# Designing a nanobody against UPF0235 protein GX595_14800

The starting design is a 115-residue nanobody that sits against several loops and a strand of the bacterial UPF0235 protein GX595_14800. All structures and binding effects here come from computation, not experiment.

Target: MAVHAEGTVLCLRLQPRARQTAVVGMVGERLKIAVQAPPVDGKANAELCRFLAEKAGVPRSAVCILQGETGRDKRVLVRGCDPATLRRHLGV

Starting design: EVQLVESGGGLVQAGESLRLSCAASGSIANAYIAGWYRQPPGKQREGVAAIYRSGNTYYAESVKGRFAISKANAKNTVYLQMNSLRPEDTAVYYCKVLNRLGDYWGQGTQVTVSS

Co-folded model of the target and the binder:
């Protein structure tokens, strides 16, 4: 996780079609997150952002995919939540 | 809607201190983050310091150890204490708050540091 003036930047590996949305663990330097959504029509991205917003306690609009919108490797900005707080809420 | 008004800017000599204030028209106790940005002459706006709802803080590397952010929830005010000012700290300083309804910016206050 990296500090940002507006929040936290996460480097993620997304796993779609999971039975439940959850943090899975680390893959290298990336946090692997499984989402209960198919990888179509932006559904996996929407579920990822919903999950991160819920864990961070911020609105959905505060979670922005910075890079990797169409790939499984993503950089995501969670605005309004500091890295230590987000790490704690994600259990990492 | 929250309105933000900065004050405390001015002209000072290098090595001196200034304290900026950002008065909010509504409660900032539930803001996710409140902070300060600056725009130096001819440069892009950059983040300076922030305070999260958790109480944790962020500082740009160029100001660590010299600047301190704080907030007084009872006064709906965010402060930036700026010590050991340098000519490169010259900029328009903006207050910013993110809450449930979105982002709010102040109009800015000029800080000029002469050698």
């Amino acid at each position: 996780m990296a500090v940002h003036a507006e929040g936290t930047v996460l480097c993620l590996r997304l796993q779609p079609r999971a039975r439940q949305t959850a943090v899975v663990g680390m893959v290298g330097e990336r946090l692997k997150i499984a989402v209960q959504a198919p990888p179509v029509d932006g559904k996996a991205n929407a579920e990822l952002c919903r999950f991160l917003a819920e864990k961070a306690g911020v609105p959905r609009s505060a979670v922005c995919i910075l890079q990797g919108e169409t790939g499984r490797d993503k950089r995501v900005l969670v605005r309004g939540c500091d890295p230590a707080t987000l790490r704690r809420h994600l259990g990492v | 809607e929250v309105q933000l008004v900065e004050s405390g800017g001015g002209l000072v000599q290098a090595g001196e201190s200034l304290r900026l204030s950002c008065a909010a028209s509504g409660s900032i106790a539930n803001a996710y983050i409140a902070g300060w940005y600056r725009q130096p002459p001819g440069k892009q706006r950059e983040g300076v310091a922030a305070i999260y709802r958790s109480g944790n803080t962020y500082y740009a590397e160029s100001v660590k150890g010299r600047f301190a952010i704080s907030k007084a929830n009872a006064k709906n005010t965010v402060y930036l204490q700026m010590n050991s000012l340098r000519p490169e700290d010259t900029a328009v300083y903006y207050c910013k708050v993110l809450n449930r309804l979105g982002d709010y910016w102040g109009q800015g206050t000029q800080v000029t540091v002469s050698s």

Numbering is sequential along each chain, with no antibody scheme. The binder's CDR1 rests on target E6, V58, P59 and G80. CDR2 reaches the target's N-terminal loop, G57 and the G80–D82 loop, while CDR3 meets the charged residues E6 and R79. Every replacement is made in the binder, on the best design so far.

## Y52R

Binder Y52, in CDR2, hydrogen-bonds to the backbone of target H4 and G7 and lies against G7, G80, C81 and D82. How does arginine fare here?

Result: It is predicted to fare far worse, with no reliable bound arrangement. A flexible, charged chain probably cannot substitute for a flat ring against these loops.

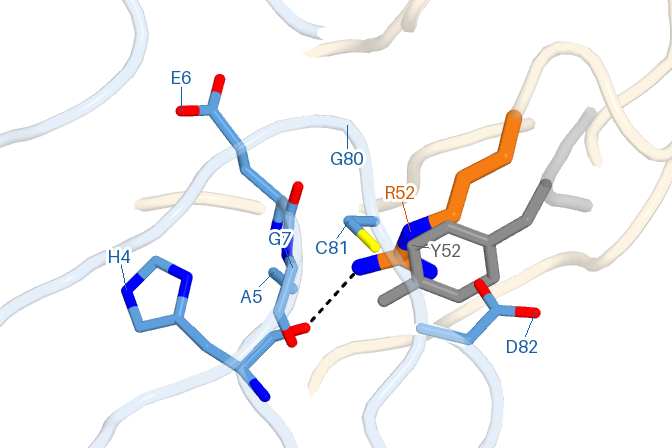
Y52R near target H4, G7 and G80–D82, with the old side chain gray, the new one orange and target residues blue. In every panel, a dashed line is a polar contact in that particular model; a bond that most other predictions lack is treated as absent in the text.

## Y58G

Binder Y58, also in CDR2, touches target V3 and A5. Is a glycine mutant likely to gain or lose affinity?

Result: It is likely to lose affinity. Glycine makes no lasting contact, and binder Y52 loses its hydrogen bond to target H4. Leaving this nonpolar patch uncovered may loosen the neighbouring contacts too.

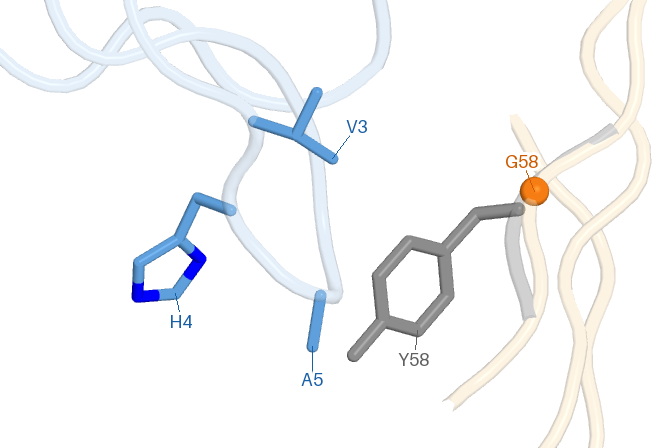
Y58G beside target V3, H4 and A5.

## Y58R

Does arginine in place of Y58, over target V3 and A5, make a better binder?

Result: No, a far worse predicted one, for which no dependable complex emerges. A charged group seems poorly suited to these small hydrophobic side chains.

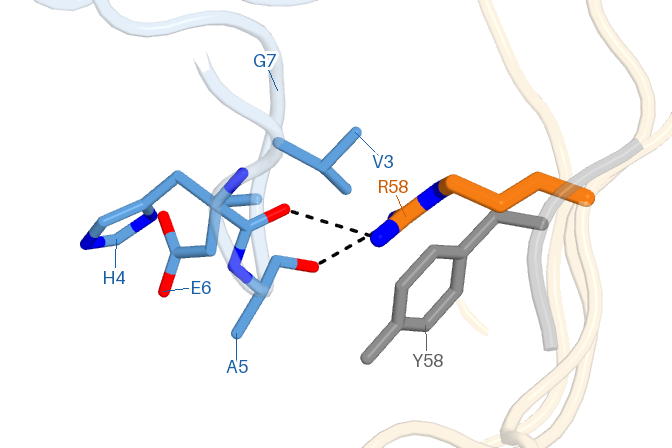
Y58R beside target V3 through G7.

## S54G

Binder S54, in CDR2, hydrogen-bonds to target D82. How does a glycine mutant compare?

Result: It fares worse in the prediction. Position 54 loses touch with the target, although binder Y37 gains contact with target A5. The serine hydroxyl is probably a useful partner for the aspartate.

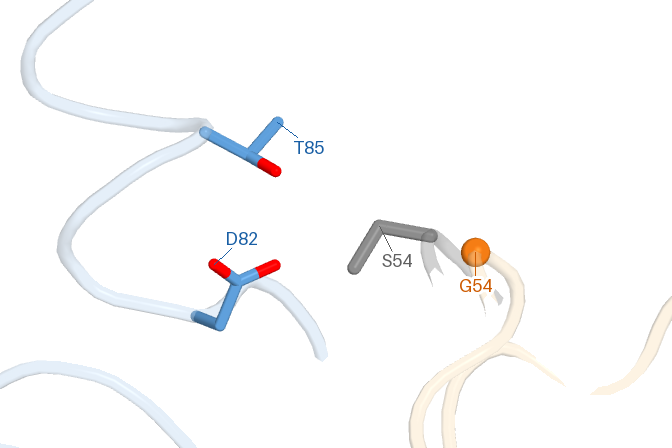
S54G near target D82 and T85.

## L98F

Binder L98, in CDR3, leans on R79 in the target's strand. Would phenylalanine gain or lose affinity?

Result: It is expected to gain affinity, and this mutant becomes the best design so far. F98 keeps R79 and also reaches target G80 and helix residue A62. The broader ring probably covers more surface, and aromatic faces pair well with arginine.

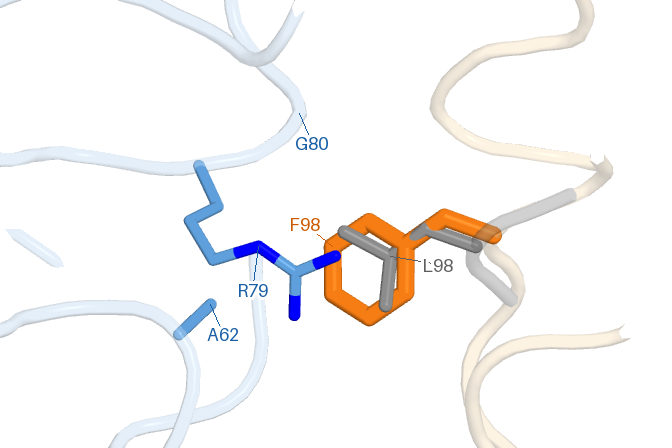
L98F beside target A62, R79 and G80.

## Y52I

Binder Y52 lies along target G7 and G80–D82, bonding to the H4 and G7 backbone. Does isoleucine improve the binder?

Result: No, predicted binding is far worse, and the mutant finds no convincing placement. Hydrophobicity alone appears insufficient, perhaps because a branched chain cannot lie flat like a ring.

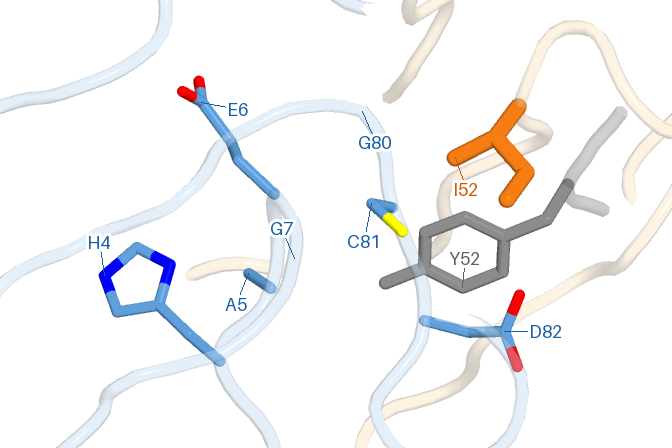
Y52I near target H4, G7 and G80–D82.

## D103W

Binder D103, in CDR3, forms a salt bridge with target R79. How does tryptophan fare instead?

Result: It is computed to fare far worse. W103 touches target E6 and R79, and binder K96 no longer sits near the like-charged R79. Neither change appears to repay the lost salt bridge.

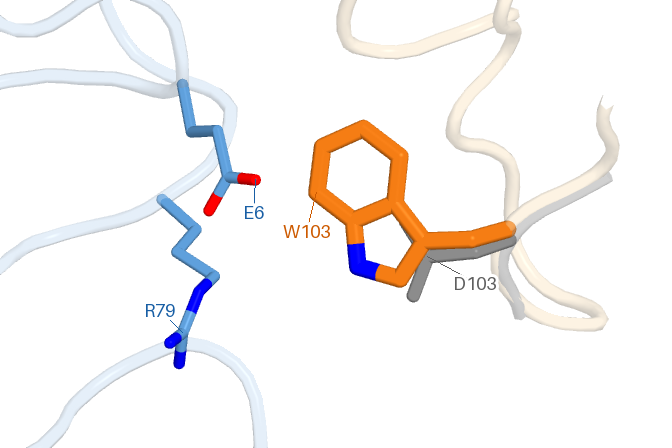
D103W beside target E6 and R79.

## F98G

Binder F98 covers target A62, R79 and G80. Is glycine likely to raise or lower affinity?

Result: It is likely to lower it sharply, and no trustworthy complex is modelled. With phenylalanine ahead of leucine and glycine far behind, this position seems to need nonpolar bulk.

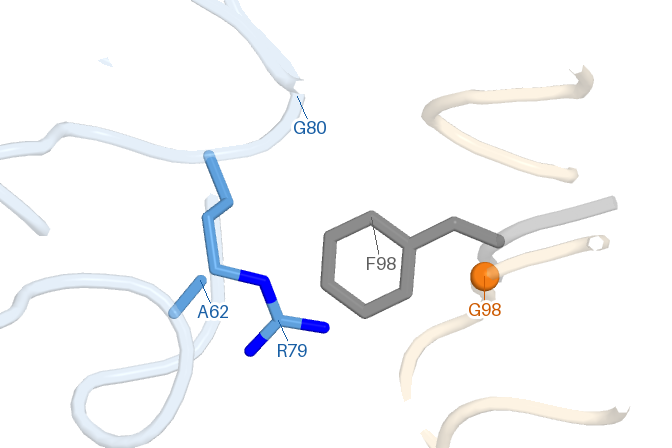
F98G near target A62, R79 and G80.

## Y32S

Binder Y32, in CDR1, rests on target V58, P59 and G80. Does serine make a better binder?

Result: No, the prediction is far worse. S32 reaches only G80, and binder R53 loses its hydrogen bond to the target G57 backbone. Serine is probably too small to cover the valine and proline.

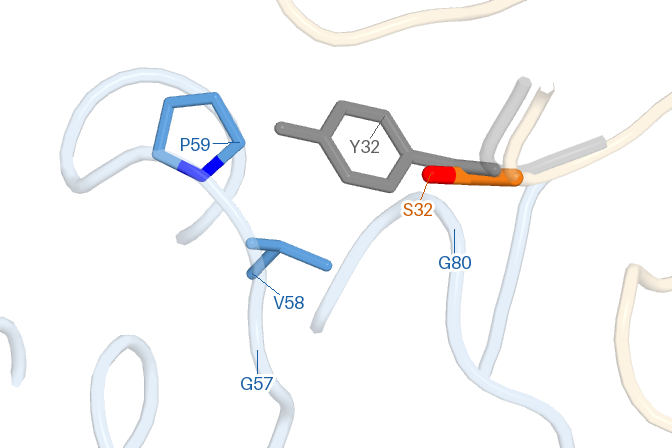
Y32S beside target G57, V58, P59 and G80.

## Y52Q

Binder Y52 spans the target's H4–G7 and G80–D82 loops. How does glutamine compare?

Result: It fares far worse in the model. Q52 hydrogen-bonds to the backbone of target C81 and D82 and touches D82, but gives up H4, G7 and G80. Binder D103 also ends up near the like-charged target E6. New hydrogen bonds apparently cannot make up for the ring.

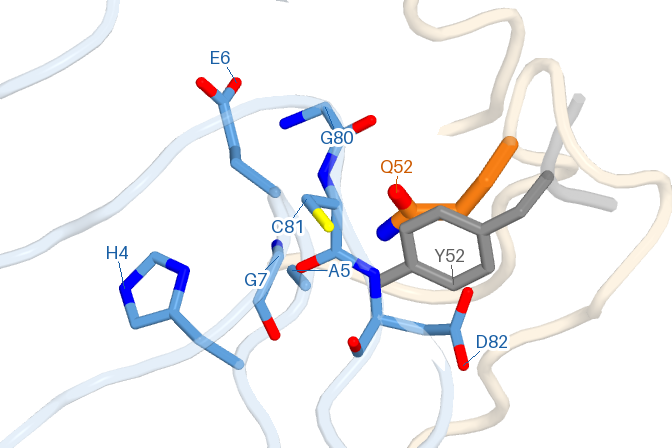
Y52Q near target H4, G7 and G80–D82.

## R53K

Binder R53, in CDR2, hydrogen-bonds to the backbone of target G57. Would lysine gain or lose affinity?

Result: Likely neither; predicted affinity holds, and R53 stays. K53 has no persistent target contact, suggesting that this hydrogen bond contributes little.

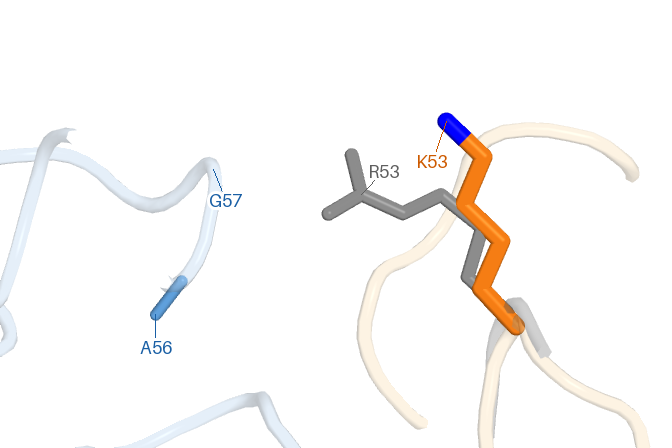
R53K near target A56 and G57.

## Y58V

In the best design so far, binder Y58 touches target H4 and A5. Does valine make a better binder?

Result: No, it is predicted to be about the same, and Y58 stays. V58 contacts target V3 instead. A smaller hydrophobic side chain seems enough for this patch.

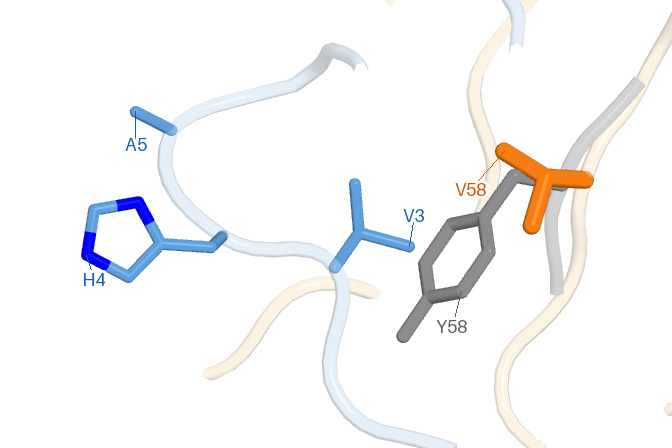
Y58V beside target V3, H4 and A5.

## Y52F

The hydroxyl of binder Y52 can account for its bonds to the target H4 and G7 backbone, while its ring lies on G7 and G80–D82. How does phenylalanine fare?

Result: It is predicted to fare better, becoming the best design so far alongside F98. F52 loses both hydrogen bonds but still lies against G7, G80, C81 and D82. The ring appears to be what matters, and the hydroxyl may cost more to strip of water than its bonds return.

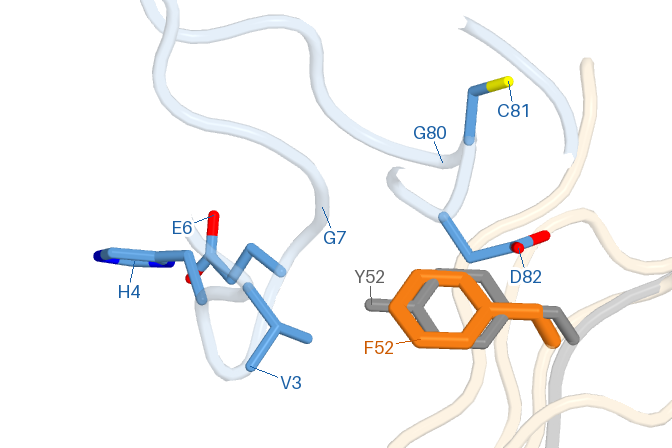
Y52F near target H4, G7 and G80–D82.

## A29S

Binder A29, in CDR1, has no lasting target contact. Is serine likely to gain or lose affinity?

Result: Affinity is expected to hold, and A29 stays. Serine also remains clear of the target, so its hydroxyl presumably has nothing to add.

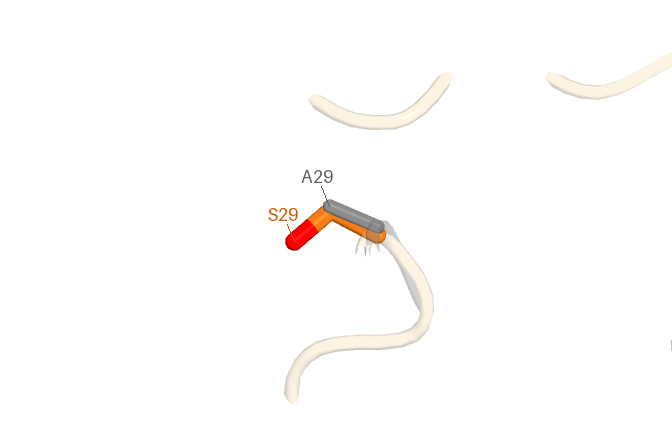
A29S, with no target residue close enough to show.

## L101R

Binder L101, in CDR3, makes no consistent contact with the target. Does arginine improve the binder?

Result: No, predicted binding is about the same, and L101 stays. Arginine finds no regular partner either, probably because this position lies outside the interface.

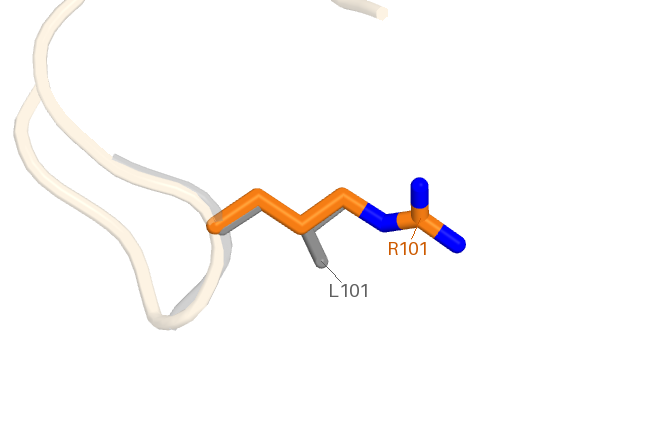
L101R, with no target residue near enough to draw.

## Y58K

Binder Y58 now rests on target V3, H4 and A5. How does lysine compare?

Result: It is modelled to fare worse. K58 only grazes H4 and A5. As with arginine, a charged tip seems a poor match for a patch that accepts tyrosine or valine.

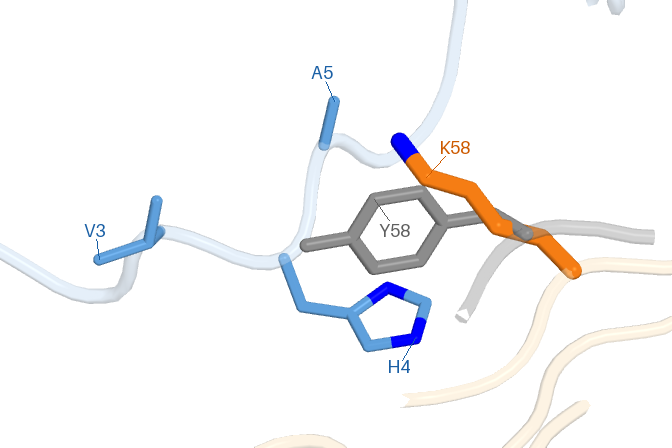
Y58K beside target V3, H4 and A5.

## Y32F

Binder Y32 covers target V58, P59 and G80. Would phenylalanine gain or lose affinity?

Result: Likely neither; computed affinity is about level, and Y32 stays. F32 keeps the same contacts, and binder F52 additionally touches target V3. Given the serine result, the ring seems important and the hydroxyl dispensable.

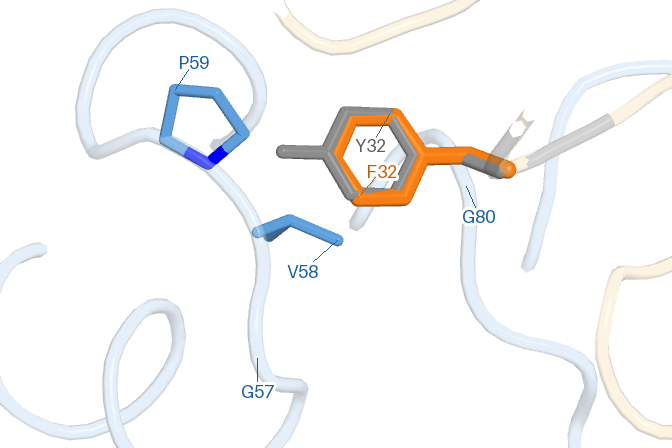
Y32F beside target G57, V58, P59 and G80.

## F52D

Binder F52 lies against target G7, G80, C81 and D82. Does aspartate make a better binder?

Result: No, a far worse one by prediction, with no credible bound position. It removes the ring and probably brings negative charge near target E6 and D82.

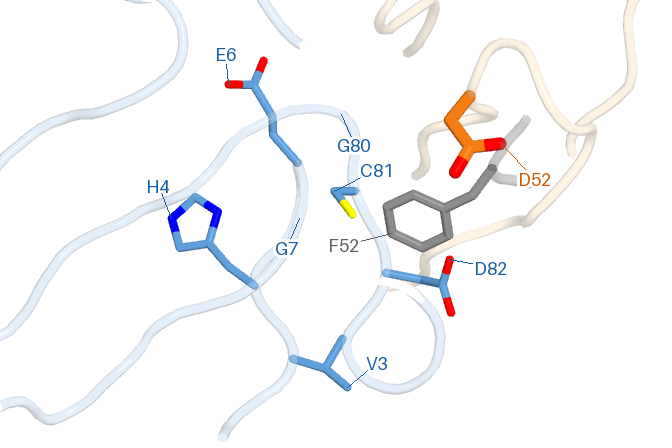
F52D near target E6, G7 and G80–D82.

## The final design

The best design overall carries L98F and Y52F. It is predicted to bind far better than the start, with a confidently modelled interface.

Final design: EVQLVESGGGLVQAGESLRLSCAASGSIANAYIAGWYRQPPGKQREGVAAIFRSGNTYYAESVKGRFAISKANAKNTVYLQMNSLRPEDTAVYYCKVFNRLGDYWGQGTQVTVSS

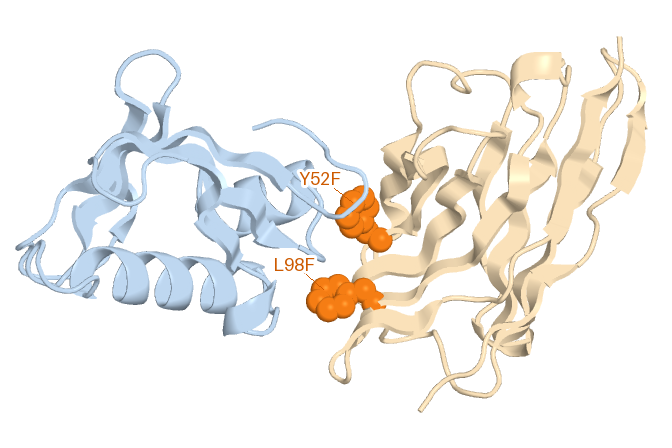
The final complex, with the target pale blue, the binder pale orange and the side chains of F52 and F98 as orange spheres.

## What this target wants from a binder

The predictions favor aromatic rings at binder positions 32, 52 and 98, all touching target G80. Position 52 does best with phenylalanine, ahead of tyrosine. Position 98 favors phenylalanine over leucine against target A62 and R79. Position 32 accepts tyrosine or phenylalanine over target V58 and P59. Binder position 58 needs some nonpolar cover for target V3–A5, from tyrosine or valine.

Among polar contacts, the predictions favor keeping binder S54 bonded to target D82 and binder D103 paired with target R79. Binder N56 and K96 also bond to target D82 and E6, respectively, but are untested. Binder positions 29, 53 and 101 tolerate the replacements tried, without predicted gain.

The predictions argue against non-aromatic residues at 52, glycine or positive charge at 58, very small side chains at 32 or 98, and trading the salt bridge at 103 for bulk.